User: The target is a DUF3617 domain-containing protein from Vibrionaceae.

Target sequence: MKRKLLGLLMFSFPCLALSSGGYEVSVMVKDAEKELIFPSLEMPFFGQTVISHAGDCAYSGKLTQESETTIRLEGKMSCHYKEGDSFMDMPALSLDGSGQVASIELGDGDAHMWKYNVEVKPIN

Starting minibinder: MELILIRSGAKFRAYLEKDNDDEIIIVLVPENDESKDLFKIIFSKNSISYKALKEKDAKFKLSASNDKYTAELIKKDGKLYAYVSQ

A model of the two together, with the target as the first chain:
């Protein structure tokens, strides 16, 4: 009977759904009046570091699968000026694998406002 | 640091998994389903946001959303307040 074969096939191949197209990560970093919009990072595989550039800065992102429904994004930003380099570790985020936006804003008064905005969505 | 959950009708837990000199870890999880809709933020001592969480007068706001909920963390008077809605 076709029903029994379809049921077995559905249970036998769950990993194909887990290996679908990866994630697209959109990153924006704001430092006071300067806004860095990084080109979207396409992350087809977990554990792979992907780099995107904006201005004098590079954002390095890596996704890992934390559970069946959550993914973990680790981000680092480096800027290379003629006068010197700077390096920043971003807070790591455990996010919803079906898609999520997260934003962190911080400041030490009106002189400095930082924003780190991340959107993660499945490719497809 | 003290985390205070402000909730009205929401079925979420919010807690500090860690708050030490190396890390701050904040967790949001559905009260009845610990494996779903987990949101975790890890601030290592080297991350740019760690100092803002520790400083009394620093402004800090975090928001996160998906298709099921919106969460905001706001620092006021040296305390973190979590507002969760669905």

All structures and binding effects here are computed predictions, not measurements.

What does Phe39Gly/Ile41Glu/Ala64Leu do to the binder?

Advisor: In binder strand 4, Phe39 rests against target Leu93, Leu95, Gln100 and Ala102, and Ile41 against target Leu93; Ala64, in strand 5, meets target Ala102. The variant ranks far lower than the start, with no reliable placement. Removing a ring and putting charge on a nonpolar patch probably hurts, though the edits cannot be separated.

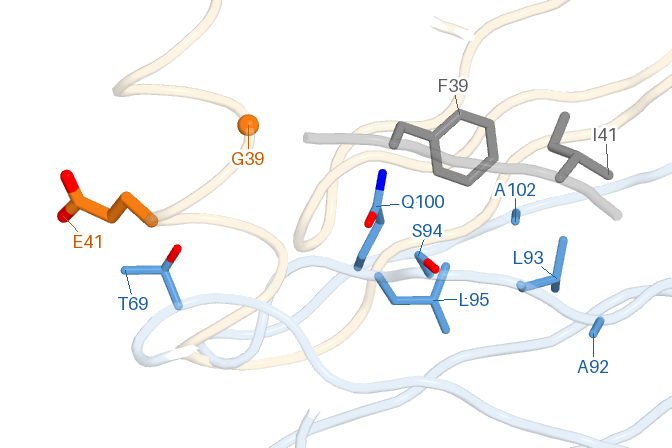
Phe39Gly/Ile41Glu overlaid on the earlier pose, with old side chains gray, new ones orange and target residues, including Leu93, Leu95 and Ala102, blue. Throughout, dashed lines are the polar contacts of just the one model drawn; a bond that most other predictions lack is treated as absent in the text.

User: What about Ile41Lys alone?

Advisor: Replacing the isoleucine that lies against target Leu93 is strongly disfavored by the calculation. No dependable pose emerges, plausibly because a charged group is costly to bury beside leucine.

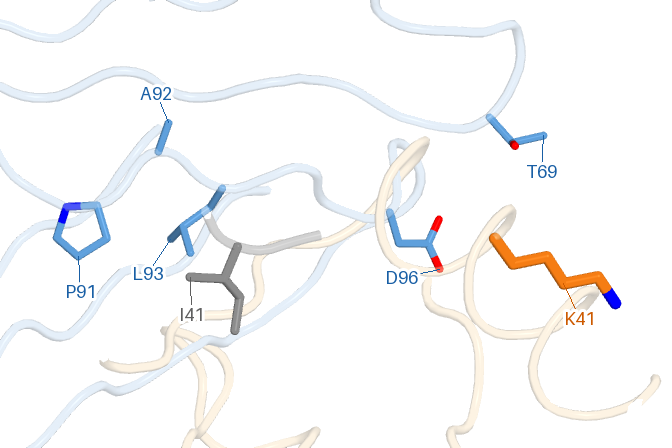
Ile41Lys overlaid on the earlier pose, near target Ala92 and Leu93.

User: And Ala64Glu?

Advisor: Binder Ala64 sits against target Ala102. This variant comes out behind the start in the prediction. Its placement is uncertain, but glutamate may be too large or too polar for that spot.

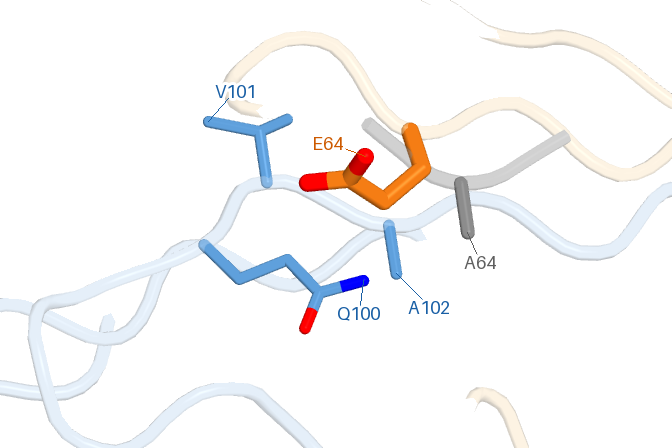
Ala64Glu beside target Gln100, Val101 and Ala102.

User: How does Phe39Leu/Ile42Thr/Ser63Pro fare?

Advisor: Binder Phe39 covers the patch around target Leu95, Ile42 has packing and a backbone hydrogen bond with target Ala92, and Ser63 pairs its backbone with target Ser103. The variant underperforms badly in silico and finds no convincing pose. Proline lacks an amide hydrogen and could disrupt the pairing of strand 5, though its effect is not isolated.

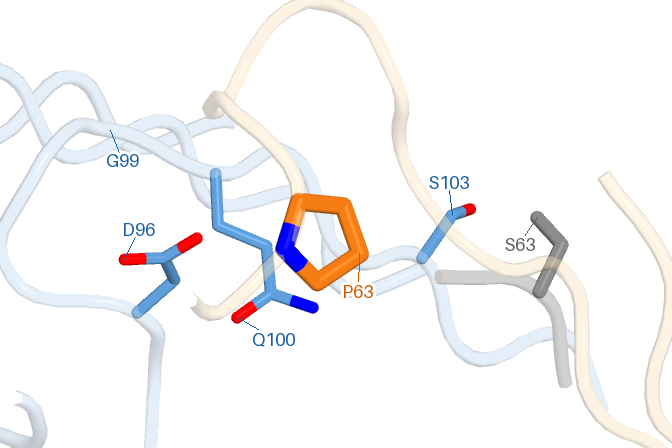
Ser63Pro overlaid on the earlier pose, near target Gln100 and Ser103.

User: What happens with Asp37Ile/Ile41Val/Ile42Thr?

Advisor: Binder loop residue Asp37 lies near the similarly charged target Asp96, while Ile41 and Ile42 meet target Leu93 and Ala92. Predicted affinity increases greatly, making this the best design so far and the base for further edits.

Ile37 grazes target Glu66 and Thr70, Val41 still meets target Leu93, and Thr42 keeps the backbone bond. Binder Phe43 gains contact with target Ile104, while Phe39 leaves target Ala102. Relief of charge repulsion may contribute, but no single edit can take the credit.

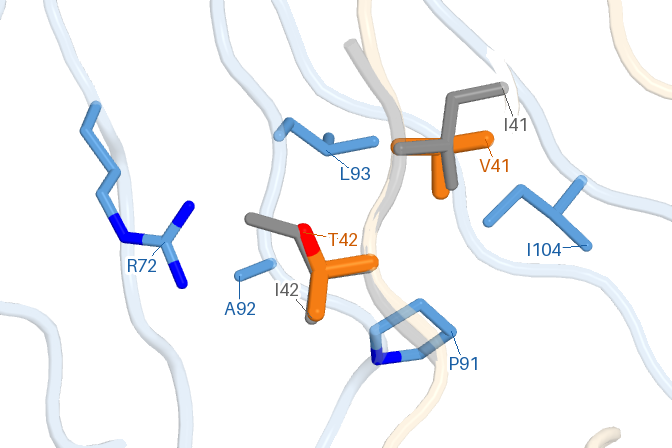
Ile41Val/Ile42Thr with target Arg72, Ala92, Leu93 and Ile104.

User: What about Ile37Ser/Phe43Arg/Ser49Asp?

Advisor: Binder Ile37 makes only those light contacts, Phe43 presses on target Pro91 and Ile104, and Ser49, in helix 1, touches target Leu106. The variant falls far behind in the prediction, without a trustworthy pose. The new charges probably suit this nonpolar surface poorly.

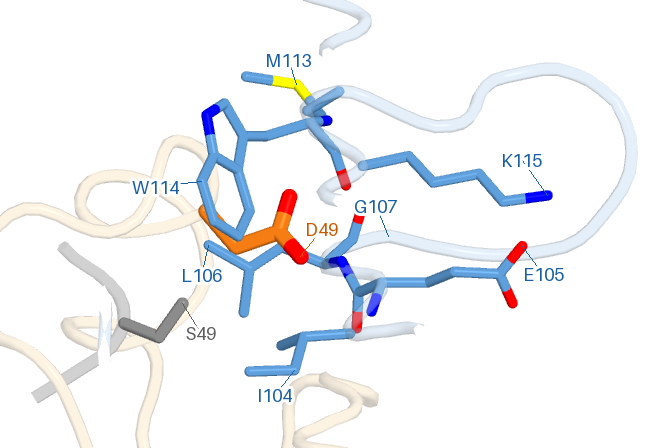
Ser49Asp overlaid on the earlier pose, near target Leu106 and Trp114.

User: And Phe60Ser?

Advisor: Phe60, in binder strand 5, lies across target Ile104 and Leu106. Serine ranks far lower and yields no reliable complex. A small polar group likely makes a poor neighbor for these hydrophobic residues.

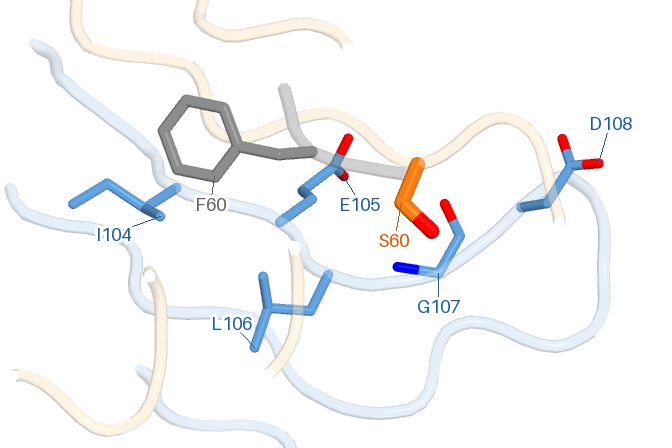
Phe60Ser overlaid on the earlier pose, near target Ile104 and Leu106.

User: What does Leu38Gly do?

Advisor: Leu38, in binder strand 4, only brushes target Gln100. Predicted affinity is essentially unchanged, and the edit is not kept. Glycine brushes the same residue, and binder Phe39 and Ala64 gain contact with target Ala102. The leucine side chain seems to contribute little.

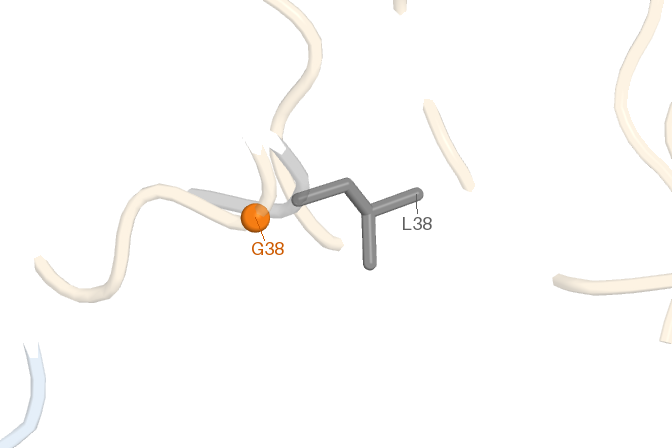
Leu38Gly, with no target residue near enough to draw.

User: How about Phe39Gln/Ser47Lys/Ser65Trp?

Advisor: Binder Phe39 now skims target Ser94 and Gln100. In the binder's loops, Ser47 skims target Asp89, Met90 and Pro91, and Ser65 pairs its backbone with target Val101. The calculation strongly disfavors the combination and leaves its placement unresolved. Added polarity, charge or bulk could each be responsible.

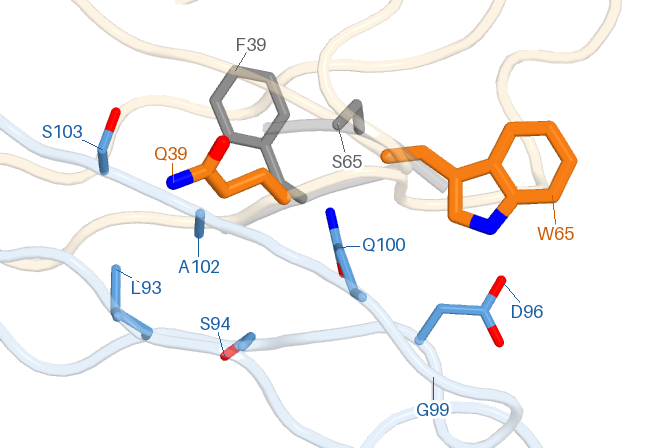
Phe39Gln/Ser65Trp with target Leu93, Ser94, Gln100 and Ala102.

User: And Lys40Arg?

Advisor: Binder Lys40 forms a salt bridge with target Glu66, plus packing and a backbone bond with target Ser94. The variant ranks about level, so lysine stays. Arginine retains the bridge and the backbone bond, suggesting that either positive side chain serves.

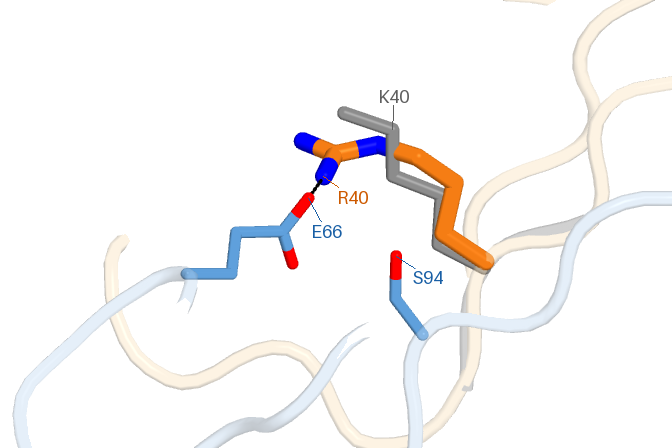
Lys40Arg with target Glu66 and Ser94.

User: What about Phe39Leu alone?

Advisor: The binder's ring has only glancing contact with target Ser94 and Gln100. Leucine comes out ahead in the prediction, giving the new best design so far. It lightly touches those residues and target Leu95, while binder Ala64 settles against target Ala102. A smaller hydrophobic side chain may let the neighboring strands fit more closely.

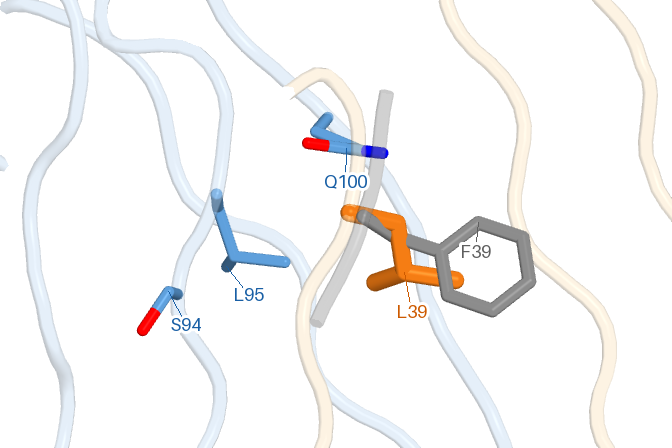
Phe39Leu with target Ser94, Leu95 and Gln100.

User: How does Phe60Val fare?

Advisor: Binder Phe60 covers target Ile104 and Leu106. Valine outperforms it in silico and joins the best design so far. Val60 only skims target Ile104, Glu105 and Leu106, but binder Leu39 reaches target Ala102, Val41 reaches target Ile104, and Thr42 hydrogen-bonds to target Arg72. Binder Lys59, Ala64 and Asn66 lose some packing. Unlike serine, valine is nonpolar and well suited to strands, so it may preserve this edge while allowing a better fit elsewhere.

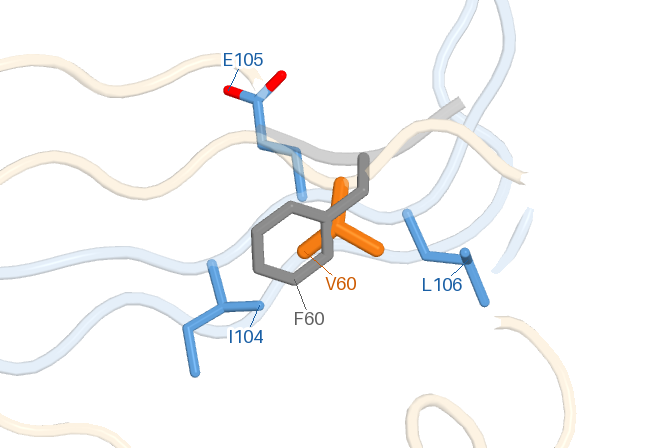
Phe60Val with target Ile104, Glu105 and Leu106.

User: What happens with Lys61Leu?

Advisor: Lys61, in binder strand 5, lies against target Glu105 and pairs with its backbone. Predicted affinity decreases sharply. The binder shifts, Leu61 has no lasting contact, and the hydrogen bonds to target Arg72 and Gly107 disappear, as does Leu39's packing with target Ala102. A positive charge beside the glutamate may help keep the strands aligned.

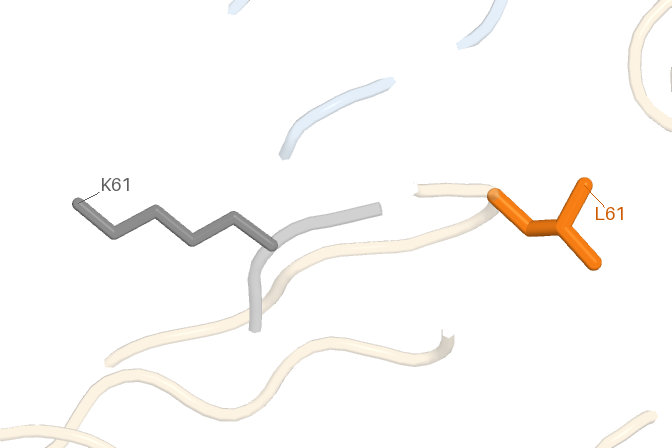
Lys61Leu with the old binder overlaid on the new pose and no target residue near enough to draw.

User: And Thr42Phe?

Advisor: Binder Thr42 hydrogen-bonds to target Arg72 and to the backbone of target Ala92. The calculation has no clear preference, so threonine remains. Phenylalanine keeps the backbone bond and leans on both residues, but binder Lys40 loses its bridge to target Glu66. Added packing may offset the lost polar contacts.

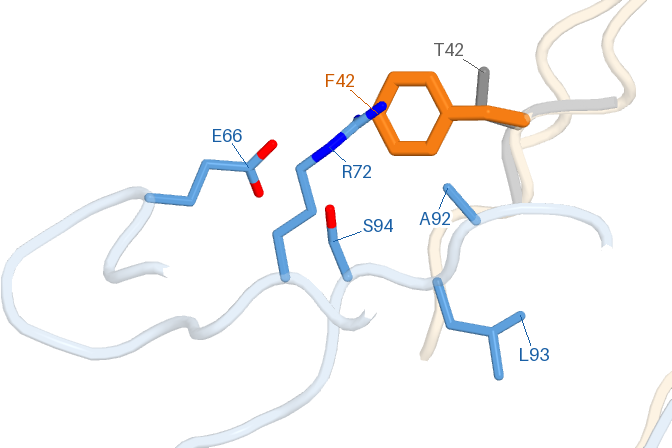
Thr42Phe with target Glu66, Arg72 and Ala92.

User: What about Val41Leu/Lys59Arg/Ser65Thr?

Advisor: Binder Val41 nestles against target Leu93 and Ile104, while Lys59 and Ser65 make backbone bonds to target Gly107 and Val101. The variant ranks far lower. Both bonds survive and Arg59 meets target Asp108, but Leu41 only grazes target Ala92 and Leu93. Despite gains at target Gln100 and Leu106, binder Leu39 leaves target Ala102 and Asn66 loses its backbone bond to target Val101. These conservative edits may together disturb a close fit.

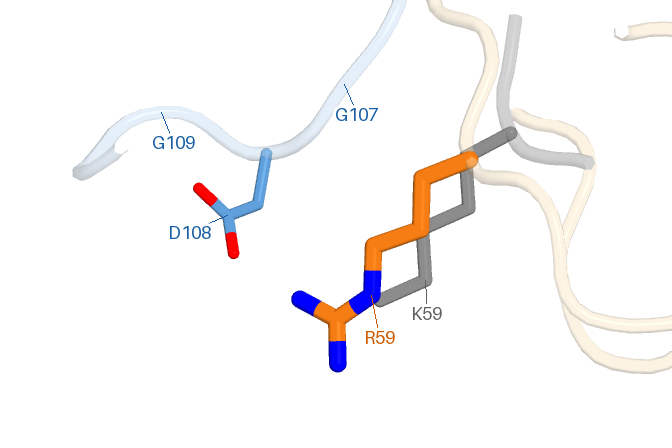
Lys59Arg with target Gly107, Asp108 and Gly109.

User: How about Ser44Arg?

Advisor: Ser44, in binder strand 4, scarcely reaches target Asp89. Predicted affinity holds about steady, and serine stays. Arginine forms a salt bridge with target Glu74 but also approaches target Arg72, so attraction and repulsion may cancel.

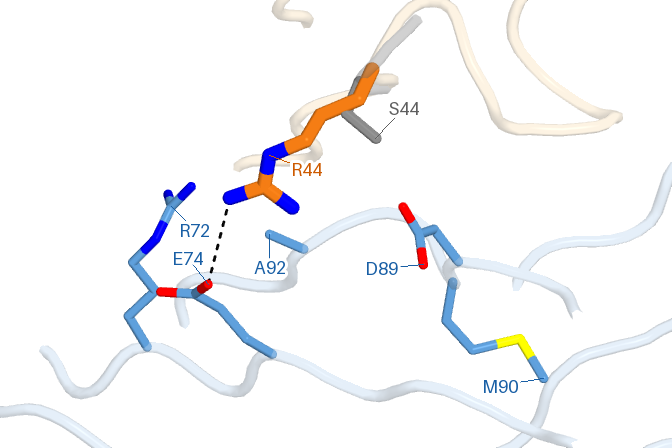
Ser44Arg with target Arg72, Glu74 and Asp89.

User: What does Lys59Asn do?

Advisor: Lys59, in binder strand 5, pairs its backbone with target Gly107. Asparagine underperforms by a wide margin in silico. That bond persists and contacts appear at target Ser103 and Leu106, but binder Leu39, Val41 and Asn66 lose interactions with target Ala102, Ile104 and Val101, respectively. The local contacts do not explain so large a drop, though losing positive charge near target Asp108 might contribute.

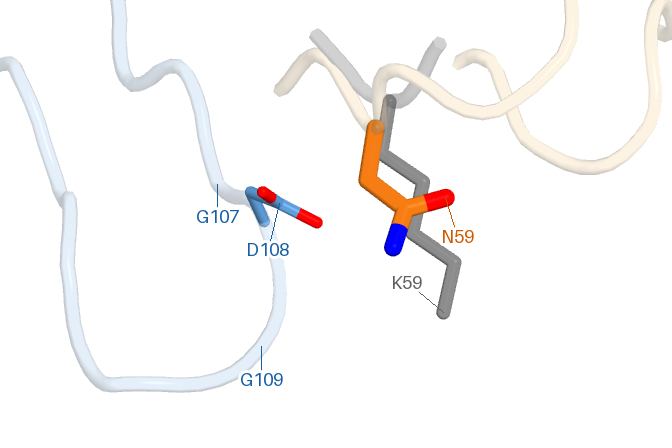
Lys59Asn with target Gly107, Asp108 and Gly109.

User: Which design ranks highest overall, and what does this target want from a binder?

Advisor: The best design carries Asp37Ile/Phe39Leu/Ile41Val/Ile42Thr/Phe60Val. It ranks far higher than the start, with a confidently predicted interface.

Its sequence: MELILIRSGAKFRAYLEKDNDDEIIIVLVPENDESKILLKVTFSKNSISYKALKEKDAKVKLSASNDKYTAELIKKDGKLYAYVSQ

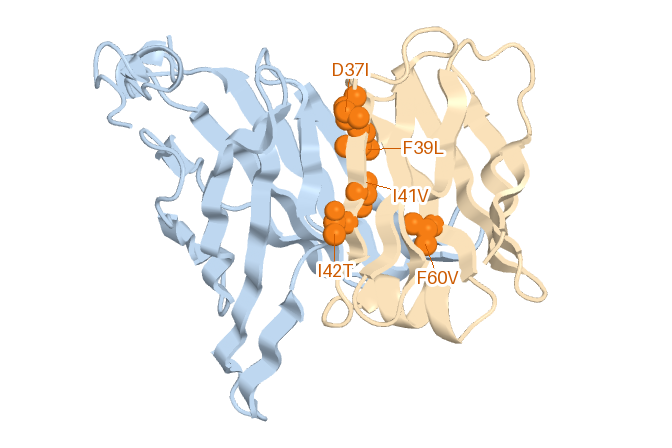
The whole final complex, with the target pale blue, the binder pale orange and side chains that differ from the start as orange spheres.

The predictions favor backbone pairing along two binder strands: Lys40 and Thr42 with target Ser94 and Ala92, and Lys59, Lys61 and Ser63 with target Gly107, Glu105 and Ser103. The following binder loop extends that pairing to target Val101.

They also favor nonpolar cover for target Pro91, Leu93, Ala102, Ile104, Leu106 and Trp114, supplied by binder Leu39, Val41, Phe43, Ile48, Ala52 and Leu62. Fit seems to matter more than bulk, since leucine at binder position 39 and valine at 60 both outrank phenylalanine. Lysine is preferred at binder positions 59 and 61, either lysine or arginine suits 40, and 38, 42 and 44 tolerate the alternatives tried.

The calculations disfavor charge at binder position 41, glutamate at 64 and serine at 60. Less certainly, because the evidence comes from combined edits, they also argue against an acidic residue near target Asp96, charges at binder positions 43 and 49, and proline in a pairing strand.